The starting design was a 91-residue minibinder that lay against a C40 family peptidase from Achromobacter, mainly through its third and fourth helices.

Target sequence: MTADQISEYLWKPWEAGATGPNAYDCWGLLRAVRLAHFGGGIPACVLGDAARVLHAEKLRAGEWEIVPTPAHGDGVLMREGSEPHVGIYLAIDGGGVLHAMRGRGVIFTHMRELRIMGFGRCQFYRIYA

Starting binder sequence: GDEEFRRFLLEMADELRKAMIKAGESSADIQHLLGFMKENADDPEKQARFLANMAAMLAEETDSPEARATYEELWRRVRAAKAEYLERKAQ

Predicted complex (target, then binder):
Amino acid sequence: MTADQISEYLWKPWEAGATGPNAYDCWGLLRAVRLAHFGGGIPACVLGDAARVLHAEKLRAGEWEIVPTPAHGDGVLMREGSEPHVGIYLAIDGGGVLHAMRGRGVIFTHMRELRIMGFGRCQFYRIYA
Amino acid sequence: GDEEFRRFLLEMADELRKAMIKAGESSADIQHLLGFMKENADDPEKQARFLANMAAMLAEETDSPEARATYEELWRRVRAAKAEYLERKAQ
């Protein structure tokens, strides 16, 4: 996935349950980008707050792997207060996270800027398709 | 090669189990560890990912500095062994 391809996602509106191409929520964006550019590996979200549950299930099943350093295409679990938020790490322009935020839409946030936004802790995970 | 890696994973699972008991982790989590290793005996890569994930999650959750250090060391050892195994397998 290239920097030019990010523009196809940027500023798309946030919508709960949306998986593209016209709108995304955080899980829907992660899934859509993985399908289009990285071979997939993100299941459809089948329950309301199921993203957190499904993430934990994949880790406990050994189907995904927590990694200390992210690589291009890895999932990112970010916390904003008590609410979990997900995105995709892209090794572009020094590294950042492509994610869909309520009220902001799809944005690309450089790693150095995530803490300013209130995401003080990030967990990276390798997705095996 | 493959037998050596499988034996190492069983050793790491036992070390993790002992650390969990010492730290007072729930019996349900300890039973899940043991059950997962048994059920996935034919998939050492999956066992390794699971062990590494479990150690990392326990390290994040624990209030004990001693337990955290043990869990983090197990996480590093399992990941290193998995990387070495995968490198040899790809030759």
């Amino acid at each position: 996935m290239t920097a030019d391809q990010i523009s196809e996602y940027l500023w798309k509106p946030w919508e709960a349950g949306a998986t593209g191409p016209n709108a995304y929520d955080c899980w829907g964006l992660l899934r859509a980008v993985r399908l289009a550019h990285f071979g997939g590996g993100i299941p459809a979200c089948v329950l309301g707050d199921a993203a957190r549950v499904l993430h934990a299930e994949k880790l406990r099943a050994g189907e995904w792997e927590i990694v200390p350093t992210p690589a291009h295409g890895d999932g990112v679990l970010m916390r904003e207060g008590s609410e979990p938020h997900v995105g995709i790490y892209l090794a572009i322009d020094g590294g950042g996270v492509l994610h869909a935020m309520r009220g902001r839409g799809v944005i690309f946030t450089h790693m150095r800027e995530l803490r300013i936004m209130g995401f003080g802790r990030c967990q990276f995970y390798r997705i095996y398709a | 090669g493959d037998e050596e890696f499988r034996r190492f994973l069983l050793e790491m699972a036992d070390e993790l189990r002992k650390a969990m008991i010492k730290a007072g982790e729930s019996s349900a989590d300890i039973q899940h560890l043991l059950g997962f290793m048994k059920e996935n005996a034919d998939d050492p890569e999956k066992q390794a990912r699971f062990l590494a994930n479990m150690a990392a999650m326990l390290a994040e959750e624990t209030d004990s500095p001693e337990a955290r250090a043990t869990y983090e060391e197990l996480w590093r050892r399992v990941r290193a062994a998995k990387a070495e195994y995968l490198e040899r397998k790809a030759q």

The binder covered the end of a target helix (Leu59 to Ala61), a loop (Gly62 and Glu63) and the strand that followed (Trp64 to Ile66), reaching also Pro68, Arg121 and Tyr128. All structures and outcomes here were computed, and none came from an assay. Each mutant was made from the best design so far and compared with it, and a substitution was carried forward only where stated.

The first substitution was Lys46→Glu, in helix 3, where the lysine grazed target Ala61, Gly62 and Glu63. In the prediction, it seemed to hurt binding greatly. No reliable pose emerged, perhaps because the new carboxylate repelled target Glu63.

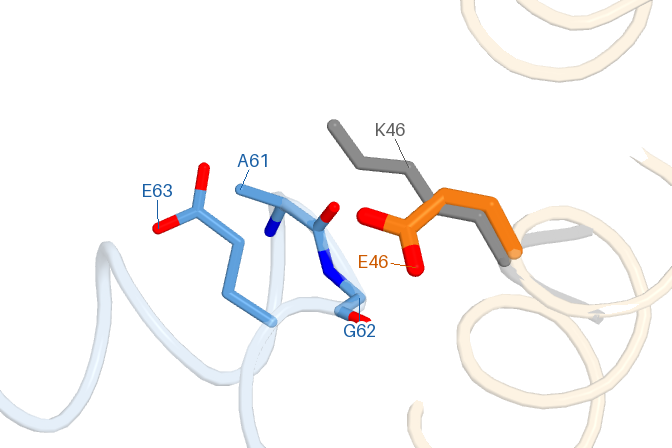
Lys46→Glu laid onto the earlier pose, with the old side chain gray, the new one orange, and target Ala61, Gly62 and Glu63 blue. Each close-up shows one of several predicted models, with close polar atoms joined by dashes; only those that persist from model to model count as bonds in the text.

Asn53→His replaced a helix 3 residue that hydrogen-bonded to the backbone of target Leu59, Trp64 and Ile66 and rested against Leu59 and Glu65. The modelled interface was plausibly far less stable. The binder's placement became uncertain, suggesting that a ring could not reproduce the bonds of the compact amide.

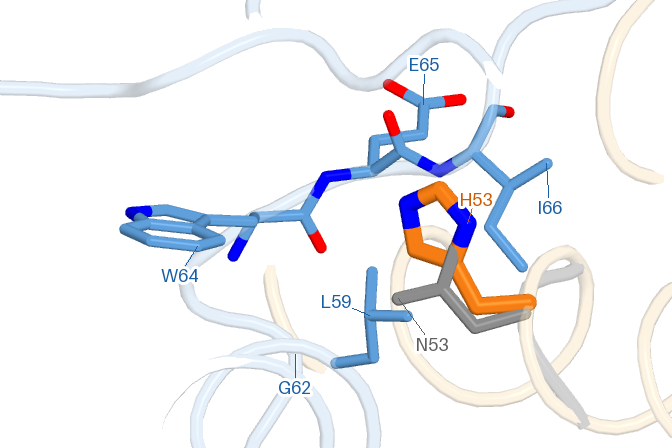
Asn53→His laid onto the earlier pose, with target Leu59, Trp64, Glu65 and Ile66.

Arg49→Ala shortened a helix 3 side chain that hydrogen-bonded to the backbone of target Gly62 and lay against Gly62, Glu65 and Tyr128. This mutant was predicted to bind less strongly than the best design so far. It had no dependable pose, and a lone methyl group probably covered too little of that surface.

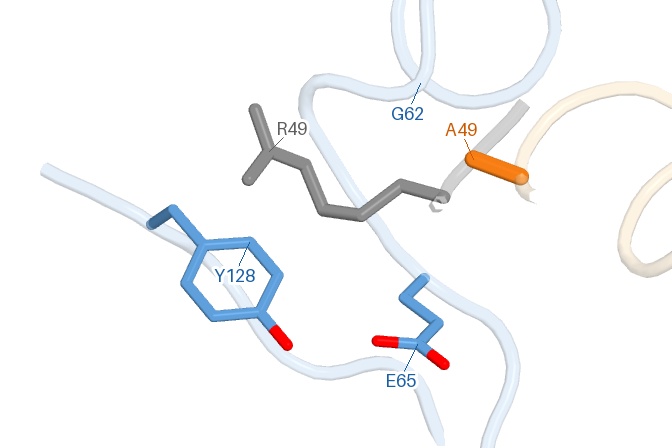
Arg49→Ala beside target Gly62, Glu65 and Tyr128.

Asn53→Phe put an aromatic ring in place of the amide that bonded to the target backbone. Computed binding seemed to suffer badly. The complex could not be modelled with confidence; phenylalanine is bulkier and offers no partner for backbone polar groups.

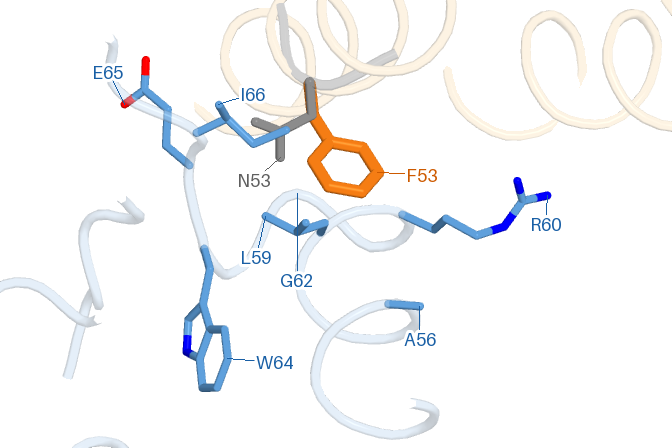
Asn53→Phe laid onto the earlier pose, with target Leu59, Trp64, Glu65 and Ile66.

Phe50→Ala removed a helix 3 ring that leaned on target Arg60. The predicted interface was plausibly much more stable, and this mutant became the best design so far. Ala50 only brushed target Leu59 through Gly62, but binder Asn53 now packed against Ile66, and binder Glu60 gained a hydrogen bond to target Gln123. The ring may have been keeping helix 3 from settling onto the target.

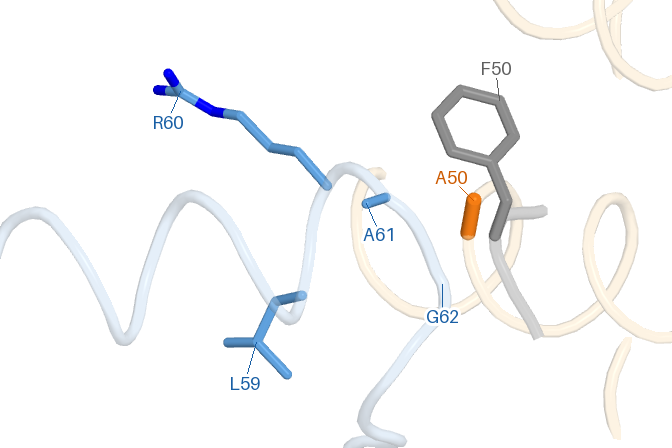
Phe50→Ala beside target Leu59, Arg60, Ala61 and Gly62.

With Ala50 in place, Asn53→Met exchanged the asparagine, still bonded to the target backbone, for a flexible nonpolar chain. The mutant was expected to bind far less strongly. No convincing pose was found, implying that flexibility could not make up for lost hydrogen bonds.

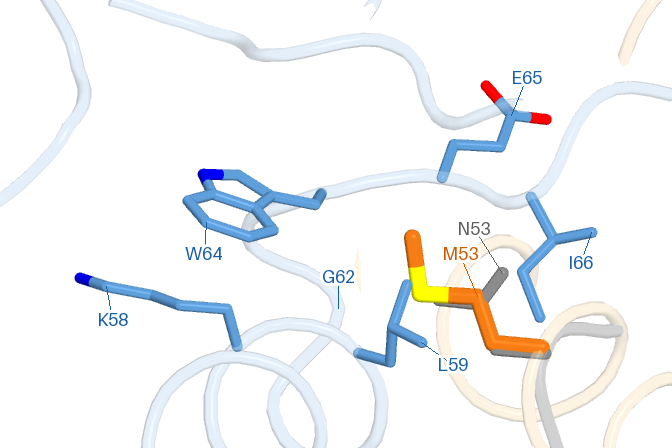
Asn53→Met laid onto the earlier pose, with target Leu59, Trp64, Glu65 and Ile66.

In helix 4, Arg79→Val replaced a residue that formed a salt bridge with target Glu65 and touched Val67. The substitution seemed very harmful to predicted binding. Valine scarcely reached target Pro68, and although binder Glu60 found a salt bridge with the target's own Arg79, this apparently did not offset the lost pairing with Glu65.

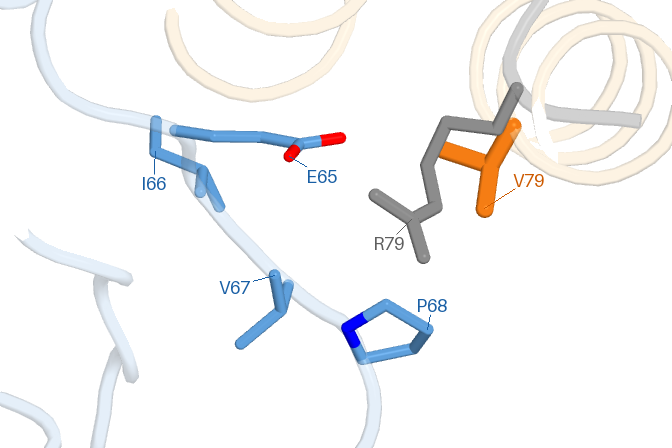
Arg79→Val beside target Glu65, Ile66, Val67 and Pro68.

Arg49→His changed the side chain lying across target Gly62, Glu65 and Tyr128. The computed interface was plausibly much less stable. Its arrangement was uncertain, perhaps because a rigid ring fitted poorly where the arginine could bend.

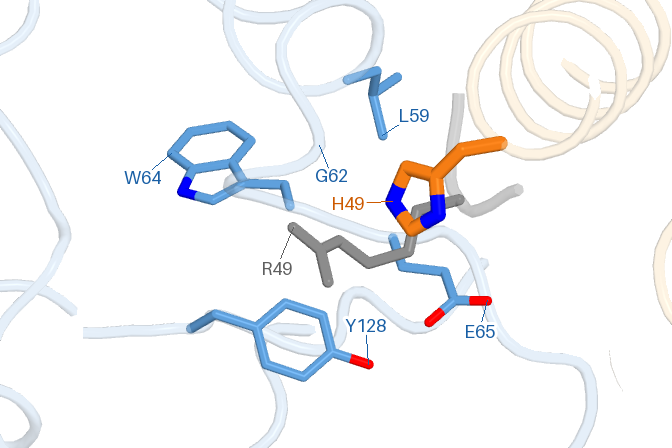
Arg49→His beside target Gly62, Glu65 and Tyr128.

Asn53→Asp kept the shape of the residue bonded to target Leu59, Trp64 and Ile66 but made it acidic. Predicted binding was far weaker than for the best design so far. No trustworthy pose resulted. Aspartate cannot donate hydrogen bonds to backbone carbonyls and would bring negative charge near target Glu65, so shape alone appeared insufficient.

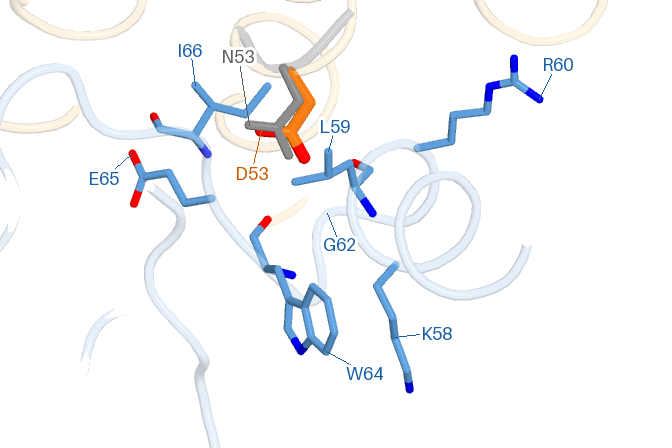
Asn53→Asp laid onto the earlier pose, with target Leu59, Trp64, Glu65 and Ile66.

Lys46→Thr shortened and neutralized the lysine, which now rested on target Gly62. This seemed to hurt modelled binding. Threonine kept that contact, so the cost may have come from losing positive charge near target Glu63.

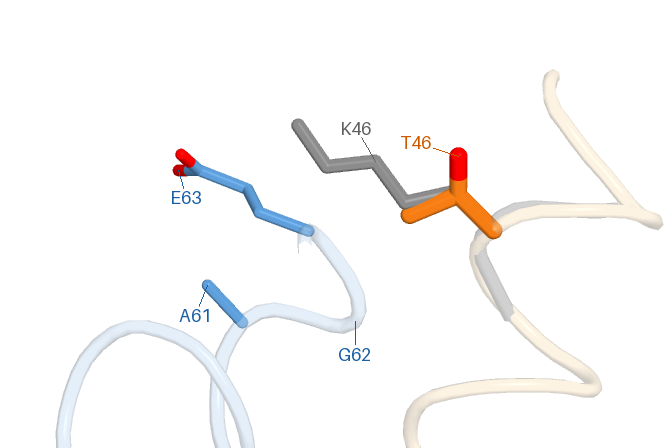
Lys46→Thr beside target Ala61, Gly62 and Glu63.

Lys82→Leu altered a helix 4 residue that also formed a salt bridge with target Glu65. The interface was plausibly far less stable in the prediction. Leucine made no lasting contact with the target, and a new contact between binder Lys46 and target Ala61 seemed a poor exchange for the charge pair.

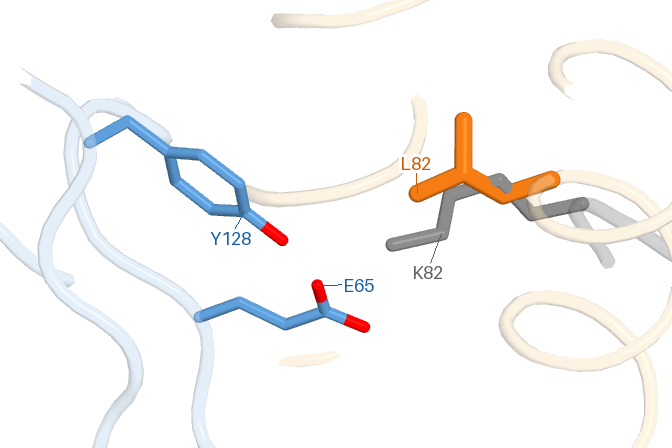
Lys82→Leu beside target Glu65 and Tyr128.

Lys82→Arg gave the same partner of target Glu65 a larger basic group. The mutant was computed to bind less strongly. The salt bridge survived and binder Lys46 again reached target Ala61, so the contacts did not explain the decline.

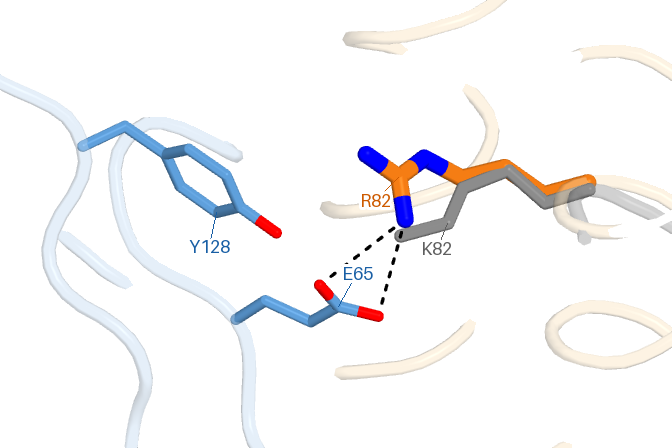
Lys82→Arg beside target Glu65 and Tyr128.

Arg79→Gln put a neutral polar side chain where arginine paired with target Glu65 and touched Val67. In the model, this seemed to hurt binding severely. Glutamine hydrogen-bonded to the backbone of target Ile66, and binder Met57 met target Ala56, but the salt bridge was gone. As with valine, the missing charge was the likely cause.

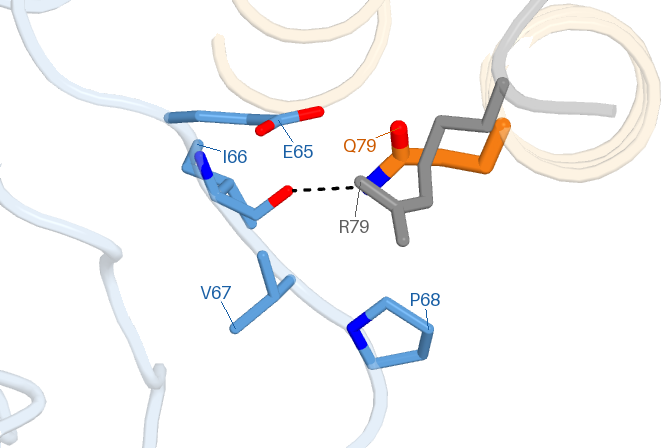
Arg79→Gln beside target Glu65, Ile66, Val67 and Pro68.

Arg49→Tyr set a large aromatic group at the position contacting target Gly62, Glu65 and Tyr128. The predicted complex was plausibly much less stable. As with histidine, no pose could be assigned confidently, again suggesting a poor fit for rings.

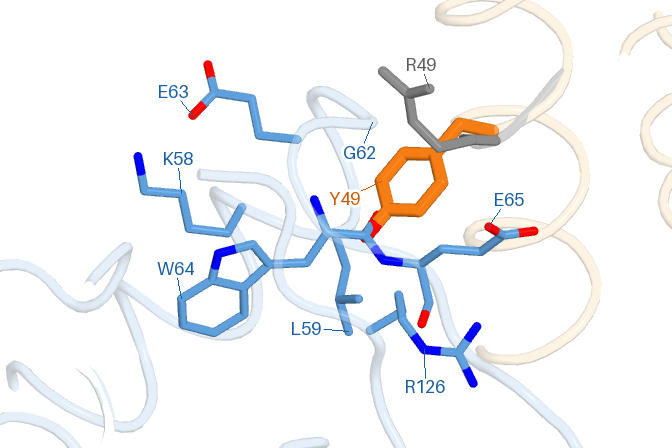
Arg49→Tyr laid onto the earlier pose, with target Gly62, Glu63, Trp64 and Glu65.

Arg49→Val put a short, branched side chain in place of the arginine bonded to target Gly62. This mutant was predicted to bind more strongly and became the best design so far. Valine packed against Gly62 and Glu65 without the hydrogen bond. Binder Glu39 and Lys46 gained salt bridges to target Arg60 and Glu63, respectively, while binder Glu60 lost its bond to Gln123. A compact group may have covered the site while letting the nearby charges pair.

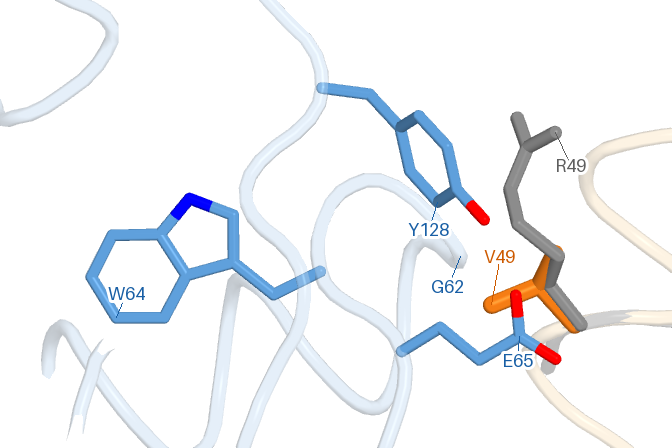
Arg49→Val beside target Gly62, Trp64, Glu65 and Tyr128.

With Val49 and Ala50 both present, Lys46→Asp reversed the charge of a residue that touched target Gly62 and paired with Glu63. It seemed very damaging to computed binding. The binder took a different pose, in which aspartate held no stable target contact. As with glutamate, repulsion from Glu63 was a likely reason.

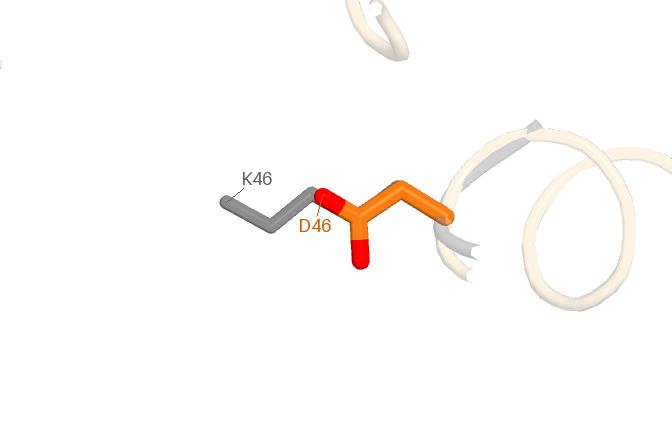
Lys46→Asp, with the earlier binder laid onto the mutant's pose and no target residue drawn.

Lys46→Ser replaced the same partner of target Gly62 and Glu63 with a small neutral residue. The modelled interface was plausibly far less stable. Serine only skimmed Ala61 and Gly62, and the salt bridges to target Glu63 and, from binder Glu39, to Arg60 both disappeared. Removing the positive charge thus appeared costly even without adding a negative one.

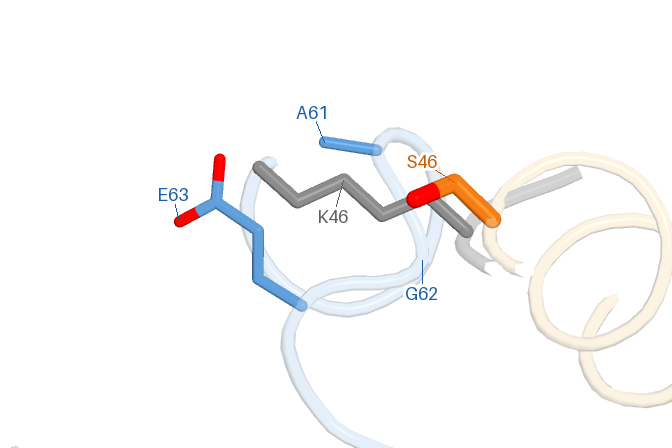
Lys46→Ser beside target Ala61, Gly62 and Glu63.

Val49→Ala trimmed the side chain resting on target Gly62 and Glu65. The mutant was expected to bind far less strongly than the best design so far. Alanine touched only Gly62, and binder Lys82 lost a hydrogen bond to target Tyr128. Valine's branches probably supplied packing that alanine could not.

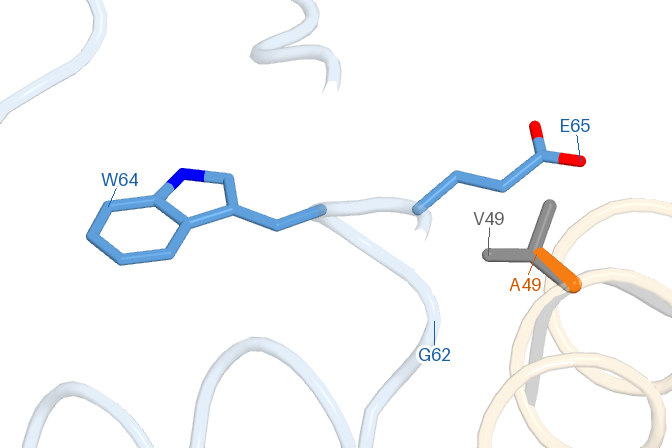
Val49→Ala beside target Gly62, Trp64 and Glu65.

The best design overall carried Arg49→Val and Phe50→Ala. It was predicted to bind far better than the starting design, through a confidently modelled interface.

Final binder sequence: GDEEFRRFLLEMADELRKAMIKAGESSADIQHLLGFMKENADDPEKQAVALANMAAMLAEETDSPEARATYEELWRRVRAAKAEYLERKAQ

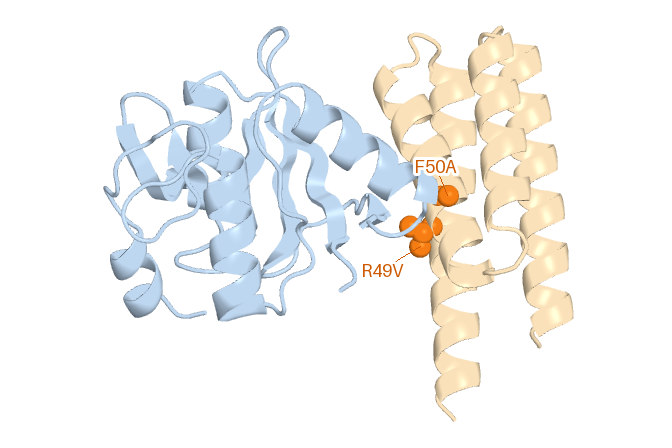
The final complex, with the target pale blue, the binder pale orange and the side chains that differ from the start as orange spheres.

Against this target, the predictions favored asparagine at binder position 53, bonded to the backbone of target Leu59, Trp64 and Ile66; aromatic, nonpolar and acidic replacements all fared much worse. They also favored positive charge facing the target's glutamates, with binder Lys46 at Glu63 and binder Arg79 and Lys82 at Glu65. Neutral residues at these positions were disfavored, as were acids at 46 and even arginine at 82. Next to the target's Gly62, size mattered: position 49 did best with valine, avoiding both rings and alanine, while position 50 preferred alanine to phenylalanine.

The remaining contacts were modelled but never varied. Binder His32, Phe36 and Glu39 gathered around target Arg60, binder Ala56, Met57 and Trp75 covered target Ile66, and binder Glu60 paired with target Arg121. Binder Arg79 also lay near the like charge of target Arg126, yet it was still preferred to both neutral alternatives.